The target was a bacteriocin resistance YdeI/OmpD-like protein from Paenisporosarcina, possibly a single domain of it. The site lay across helices, where a hydrophobic patch was bordered by charged side chains, many of them acidic.

Target sequence: MKRKTSVNCQVAPDNYVITEEIREIFERESVLLMFVNLPTGYQKQYLEWLLSAKRQETRDKRLVEAVYKLRAGFRQPYGK

The binder was a nanobody, numbered sequentially along its chain, with binding loops CDR1, CDR2 and CDR3.

Starting sequence: QVQLVESGGGLVQPGGSLRLSCVASGFVSPLTETNWFRQAPGKEREFVAGVRGLAGITYYADSVKGRFTVSRDDAKNTVYLQMNSLKPEDTGVYYCKRRRLGLREALWGQGTQVTVSS

Computed backbone of the complex, before any changes:
């Protein structure tokens, strides 16, 4: 029986750097401080979730959801 | 591809009102700005008013403050410009412009003519 080897993809950089576009939106929506004050593991989860979207429409919708979640105090993008 | 269509322009007398619509053919994020611009013959295109963000923050050129109101209906992918107390200097082609996330180029409509004349 053979096992499949998955390809490991690094979604976010090692130091979890937010992209300029996402940073600009978070700043305009007054959630940037909420995001940067998260533990780095949670920052990575948000960035991985946002950046893994293949379609522009999905990324745009996730970004709206991220803003809502950060305002609501959710530390991670998954679950409710 | 998403397209913007302006409508609601026309000929009105000074002091009159018009409501312009900017309809998007598909999803456009409310996180970015939607701005109205106008251009009179022989003049540069100038900013008029806009709206941005989830809170729907509106902003206006000094020349239209108190007379024009921007509103947004996200369910209809539509931004409105209510223009009251119109003056002849408001005459021009009105364009809506929307910036999309992840793209440098903006989306522009084809424009709608507004003419304020006696």
């Amino acid at each position: 029986m053979k096992r499949k080897t998955s390809v490991n993809c690094q979604v976010a950089p090692d130091n979890y750097v937010i992209t300029e576009e996402i940073r600009e939106i978070f700043e305009r929506e007054s959630v940037l401080l909420m995001f940067v004050n998260l533990p780095t593991g949670y920052q990575k989860q948000y960035l991985e979730w946002l950046l893994s979207a293949k379609r522009q429409e999905t990324r745009d919708k996730r970004l709206v959801e991220a803003v809502y979640k950060l305002r609501a105090g959710f530390r991670q993008p998954y679950g409710k | 591809q998403v397209q913007l269509v302006e409508s609601g322009g026309g000929l009105v007398q000074p002091g009159g009102s018009l409501r312009l619509s900017c309809v998007a053919s598909g999803f456009v994020s409310p996180l970015t700005e939607t701005n109205w611009f106008r251009q009179a013959p022989g003049k540069e295109r100038e900013f008029v008013a806009g709206v941005r963000g989830l809170a729907g923050i509106t902003y206006y050129a000094d020349s239209v403050k108190g007379r024009f109101t921007v509103s947004r209906d996200d369910a209809k992918n539509t931004v409105y410009l209510q223009m009251n107390s119109l003056k002849p200097e408001d005459t021009g082609v009105y364009y809506c412009k929307r910036r999309r996330l992840g793209l440098r180029e903006a989306l522009w409509g084809q424009g709608t003519q507004v003419t304020v004349s006696s």

All structures and binding outcomes here were computed by a structure prediction model, not measured. Each mutant was made from the running best and compared with it.

## Mutant 1: L31G

The binder's Leu31, in CDR1, rested against the target's Ile25, Glu29, Leu63 and Val64. With glycine there, computed binding fell sharply. No reliable complex emerged, probably because removing the side chain left the hydrophobic patch uncovered.

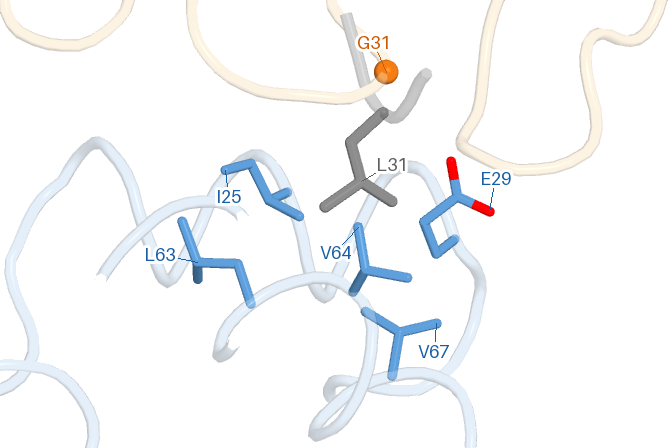
L31G beside the target's Ile25, Glu29, Leu63, Val64 and Val67, with the old side chain gray, the new residue orange and target residues blue. Dashes in these pictures mark polar contacts in a single prediction; the text goes by what most predictions agree on, which may be fewer bonds.

## Mutant 2: S29D

Ser29 of CDR1 touched the target's Asp60. The aspartate mutant was predicted to bind far worse. Its placement was uncertain, but repulsion between neighboring carboxylates was a likely cause.

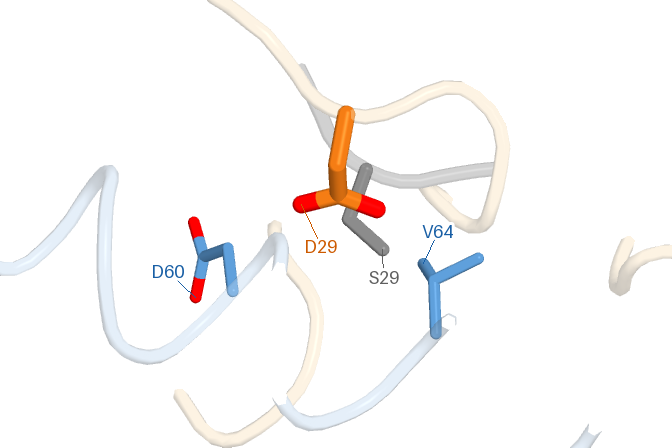
S29D laid onto the earlier pose, near the target's Asp60 and Val64.

## Mutant 3: L101F

In CDR3, Leu101 contacted the target's Glu21, Ile25, Asp60 and Leu63, and its backbone hydrogen-bonded to Gln56. Computed binding went up with phenylalanine. The new residue kept the hydrogen bond and met Glu21, Ile22, Arg59 and Leu63, while the binder's Leu103 reached Gln56. The broader ring may have filled this space better. L101F was carried forward.

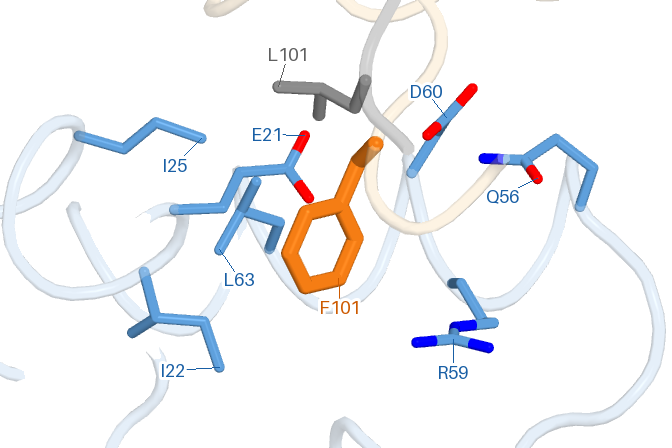
L101F among the target's Glu21, Ile22, Ile25, Gln56, Arg59, Asp60 and Leu63.

## Mutant 4: S29R, I57D and E105P

The binder's Ser29 lay against the target's Asp60, whereas Ile57 in CDR2 and Glu105 in CDR3 had no steady contact with the target. Together, the changes sent computed binding far down. The model found no dependable pose, and the loss could not be assigned to any one change.

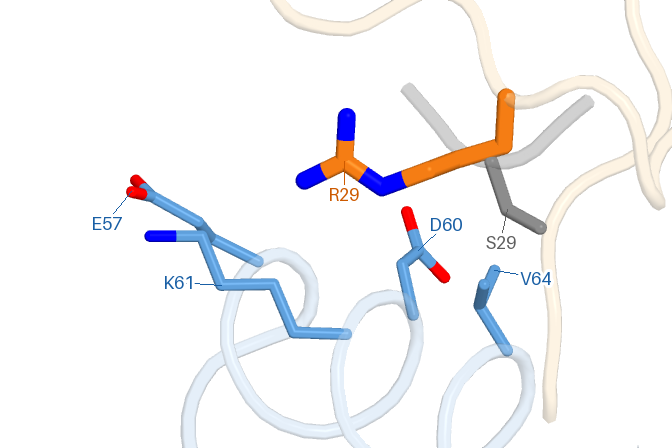
S29R near the target's Glu57, Asp60, Lys61 and Val64.

## Mutant 5: R52K

Arg52 of CDR2 leaned against the target's Arg28, despite their like charges. Lysine left computed binding about the same, and the change was not kept. It preserved both the contact and the charge, which likely explained the tie, although the binder's Leu31 gained a backbone hydrogen bond to Arg28.

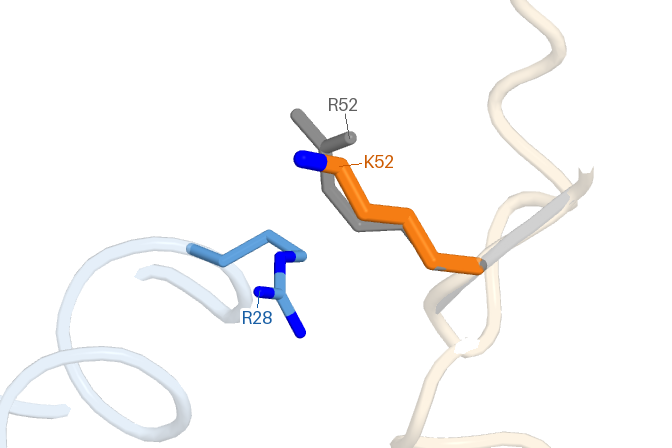
R52K beside the target's Arg28, with the old binder laid onto the new pose.

## Mutant 6: E33L

Glu33 in CDR1 formed a salt bridge with the target's Arg28. The leucine mutant was predicted to bind worse. Leu33 made no lasting contact, and a bridge from the binder's Arg99 to the target's Glu21 also disappeared. Arg28 apparently benefited from an acidic partner.

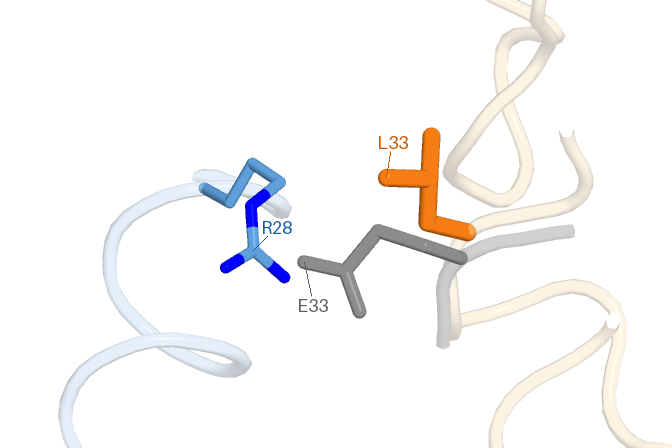
E33L and the target's Arg28.

## Mutant 7: F101N

The binder's Phe101 sat among the target's Glu21, Ile22, Arg59 and Leu63, its backbone bonded to Gln56. Asparagine lowered computed binding. The pose became uncertain, plausibly because a small polar amide could not replace the ring's nonpolar surface.

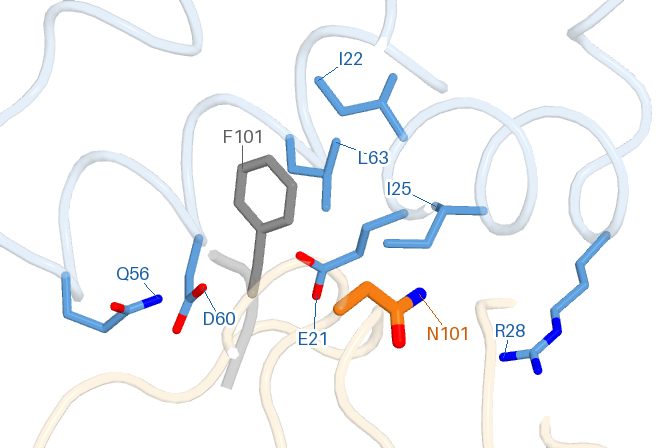
F101N laid onto the earlier pose, with the target's Ile22, Ile25, Leu63 and their neighbors.

## Mutant 8: F27Y, R52M and L54K

Phe27 in CDR1 touched the target's Glu57, Asp60 and Lys61, and the binder's Arg52 adjoined Arg28. Leu54 in CDR2 contacted the target's Glu29, Val67 and Tyr68, with a backbone hydrogen bond to Glu29. This mutant was predicted to bind much worse and had no trustworthy pose. Putting lysine against nonpolar Val67 was one possible cause, but it was not tested separately.

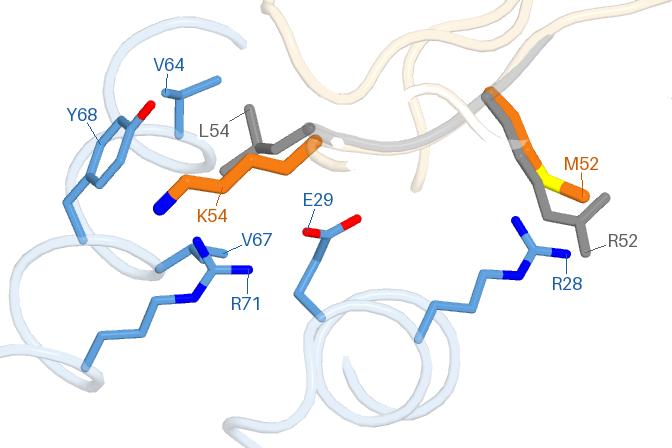
L54K and R52M laid onto the earlier pose, near the target's Arg28, Glu29, Val67 and Tyr68.

## Mutant 9: F27A

The ring of the binder's Phe27 lay along the target's Glu57, Asp60 and Lys61. When it was cut back to alanine, computed binding went down. No convincing complex remained, suggesting that the ring's bulk had supported this edge of the interface.

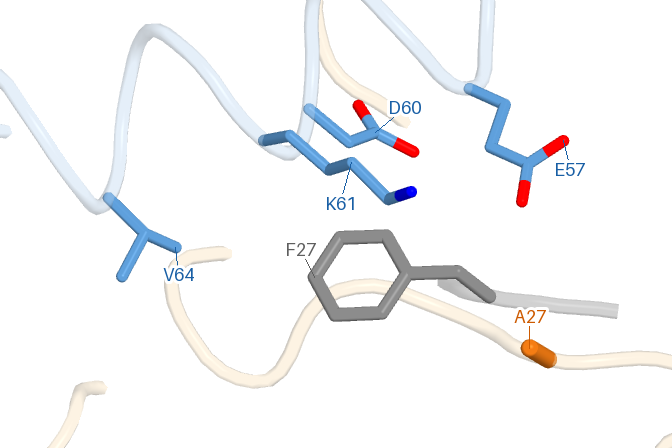
F27A beside the target's Glu57, Asp60, Lys61 and Val64.

## Mutant 10: F101K

This change replaced the CDR3 ring that met the target's Glu21, Ile22, Arg59 and Leu63. Computed binding dropped steeply, and the model could not place the nanobody reliably. Despite the acids nearby, burying a charge against Ile22 and Leu63 was probably costly. Like asparagine, lysine pointed to a nonpolar preference here.

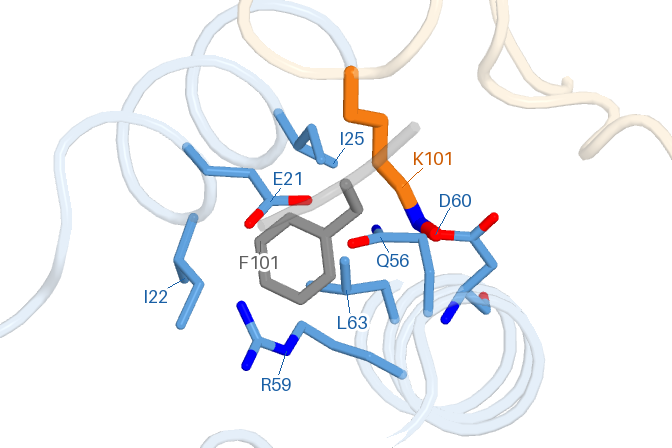
F101K among the target's Glu21, Ile22, Arg59, Leu63 and their neighbors.

## Mutant 11: S29R, T34D and R99Q

The binder's Ser29 touched the target's Asp60, Thr34 in CDR1 had no stable contact, and Arg99 in CDR3 bridged to the target's Glu21. The mutant was predicted to bind far better, and all three changes were carried forward.

The pose shifted. Arg29 formed a salt bridge with Asp60 and hydrogen-bonded to Gln56, while Asp34 and Gln99 made no steady contacts. The binder's Arg100 took over the bridge to Glu21, Pro30 reached Asp60, and Leu54 reached Val64. Phe27 lost Asp60 and Lys61, and Arg52 no longer pressed against Arg28. Arginine seemed well suited to this acidic edge, but the gain belonged to the combination, especially as S29R had also been part of the much poorer mutant 4.

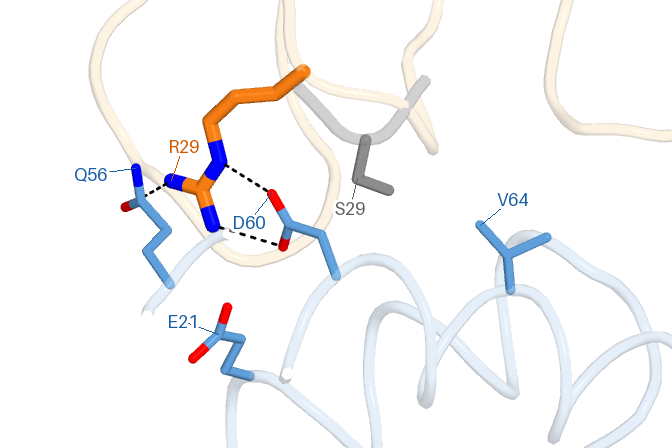
S29R with the target's Glu21, Gln56, Asp60 and Val64.

## Mutant 12: F27I, L31I and F101P

In the shifted pose, the binder's Phe27 touched the target's Glu57; Leu31 covered Ile25, Glu29, Leu63 and Val64; and Phe101 lay on Ile25, Arg28 and Glu29. These changes brought a large fall in computed binding. Ile27 made no steady contact, Ile31 lost Glu29, and Pro101 traded Glu29 for Glu24. The binder's Arg29 also lost its hydrogen bond to Gln56. All three replacements were nonpolar, so shape probably mattered, though their effects could not be separated.

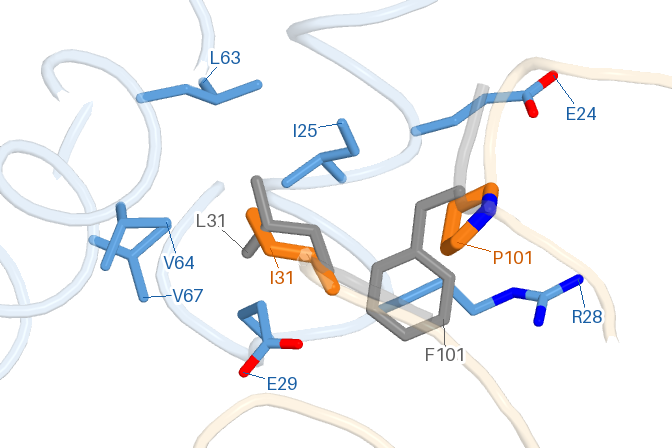
L31I and F101P against the target's Ile25, Arg28, Glu29, Leu63, Val64 and their neighbors.

## Mutant 13: R29M

The binder's Arg29 engaged both Gln56 and Asp60 of the target. With methionine, the design was predicted to bind far worse. Met29 held neither partner, suggesting that a long side chain was insufficient and that this pose relied on arginine's charged, hydrogen-bonding tip.

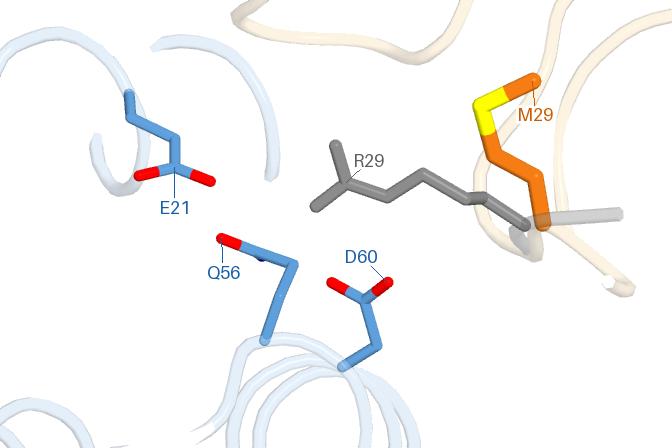
R29M near the target's Glu21, Gln56 and Asp60.

## Mutant 14: L54W

Leu54 of the binder nestled against the target's Glu29, Val64, Val67 and Tyr68, its backbone bonded to Glu29. Tryptophan drove computed binding down heavily. No credible pose was found, perhaps because the indole was too large for the space leucine had filled.

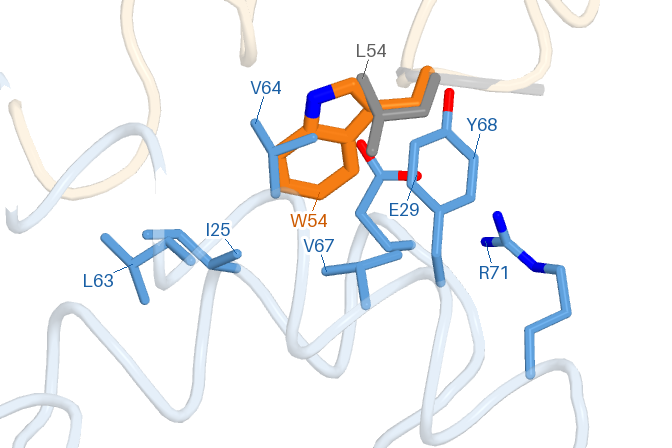
L54W laid onto the earlier pose, near the target's Glu29, Val64, Val67, Tyr68 and Arg71.

## Mutant 15: A55K

Ala55 in CDR2 only grazed the target's Glu29. Much worse binding was predicted for lysine. Without a reliable pose the reason stayed unclear, though crowding or repulsion from the target's nearby Arg71 was possible.

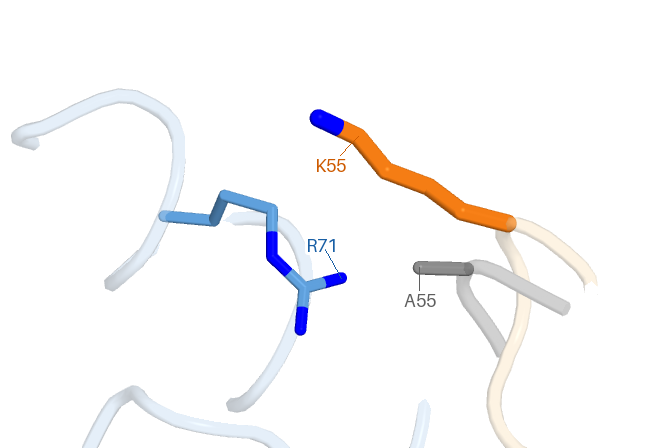
A55K laid onto the earlier pose, beside the target's Arg71.

## Mutant 16: F27Y

The binder's Phe27 rested on the target's Glu57. Computed binding was essentially unchanged with tyrosine, so the running best stayed. Tyr27 kept that contact and added a hydrogen bond to Asp60, which may have merely replaced bonds to water.

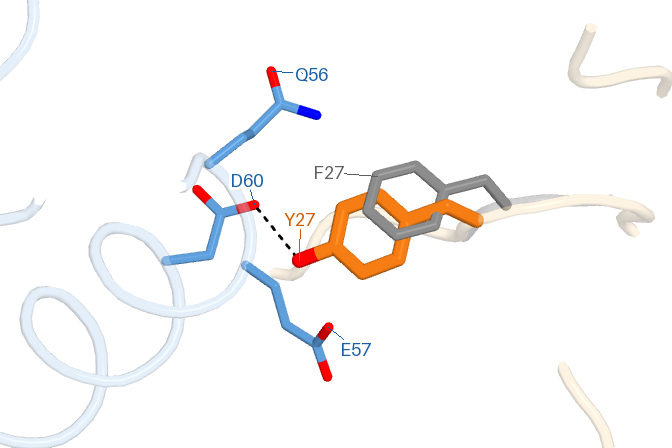
F27Y beside the target's Gln56, Glu57 and Asp60.

## Mutant 17: E105P

Glu105 in CDR3 had no consistent contact with the target. The proline mutant was predicted to bind better and became the running best. Pro105 made no steady contact either, but the adjacent Arg104 gained a salt bridge to the target's Glu24. Proline may have stiffened the loop, or losing the acid may have freed Arg104.

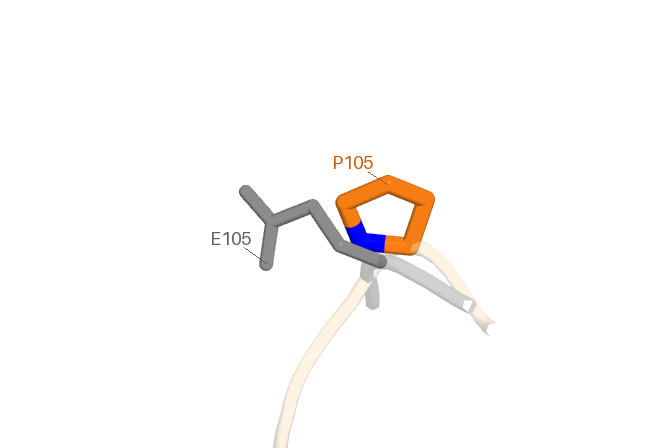
E105P, with no target residue close enough to be drawn.

## The resulting design

Mutant 17 was the best overall, carrying S29R, T34D, R99Q, L101F and E105P. It was predicted to bind far better than the start, with a confidently modelled interface.

Final sequence: QVQLVESGGGLVQPGGSLRLSCVASGFVRPLTEDNWFRQAPGKEREFVAGVRGLAGITYYADSVKGRFTVSRDDAKNTVYLQMNSLKPEDTGVYYCKRQRFGLRPALWGQGTQVTVSS

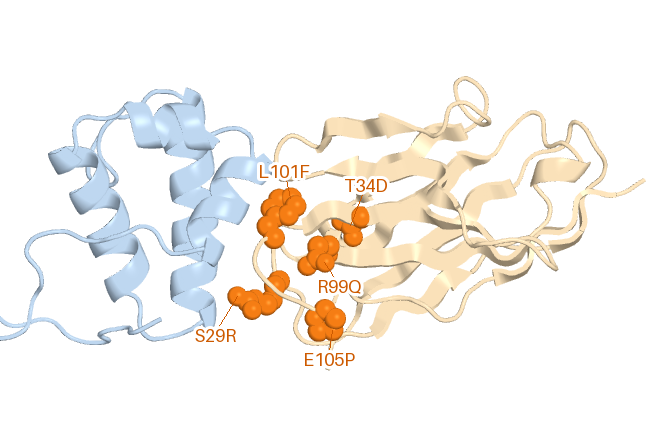
The whole final complex, with the target pale blue, the binder pale orange and side chains that differ from the start as orange spheres.

The predictions favored a snug nonpolar center. The binder's Leu31 covered the target's Ile25, Leu63 and Val64, Leu54 covered Val64, Val67 and Tyr68, and Phe101 ended up across Glu24, Ile25, Arg28 and Glu29. At the edge, position 27 accepted either phenylalanine or tyrosine.

Around that center, they favored complementary charges: the binder's Arg29 against the target's Asp60 and Gln56, and Glu33 against Arg28. The final model also paired the binder's Arg100 with Glu21 and Asp60, and Arg104 with Glu24, helped indirectly by Pro105, though neither arginine was itself varied.

The predictions disfavored stripping the side chain from binder position 27 or 31, placing aspartate or methionine at 29, losing the acid at 33, enlarging 54 to tryptophan, and putting a polar residue at 101. Positive charge was favored only where it met an acidic partner: lysine at 55 or 101 sharply lowered computed binding.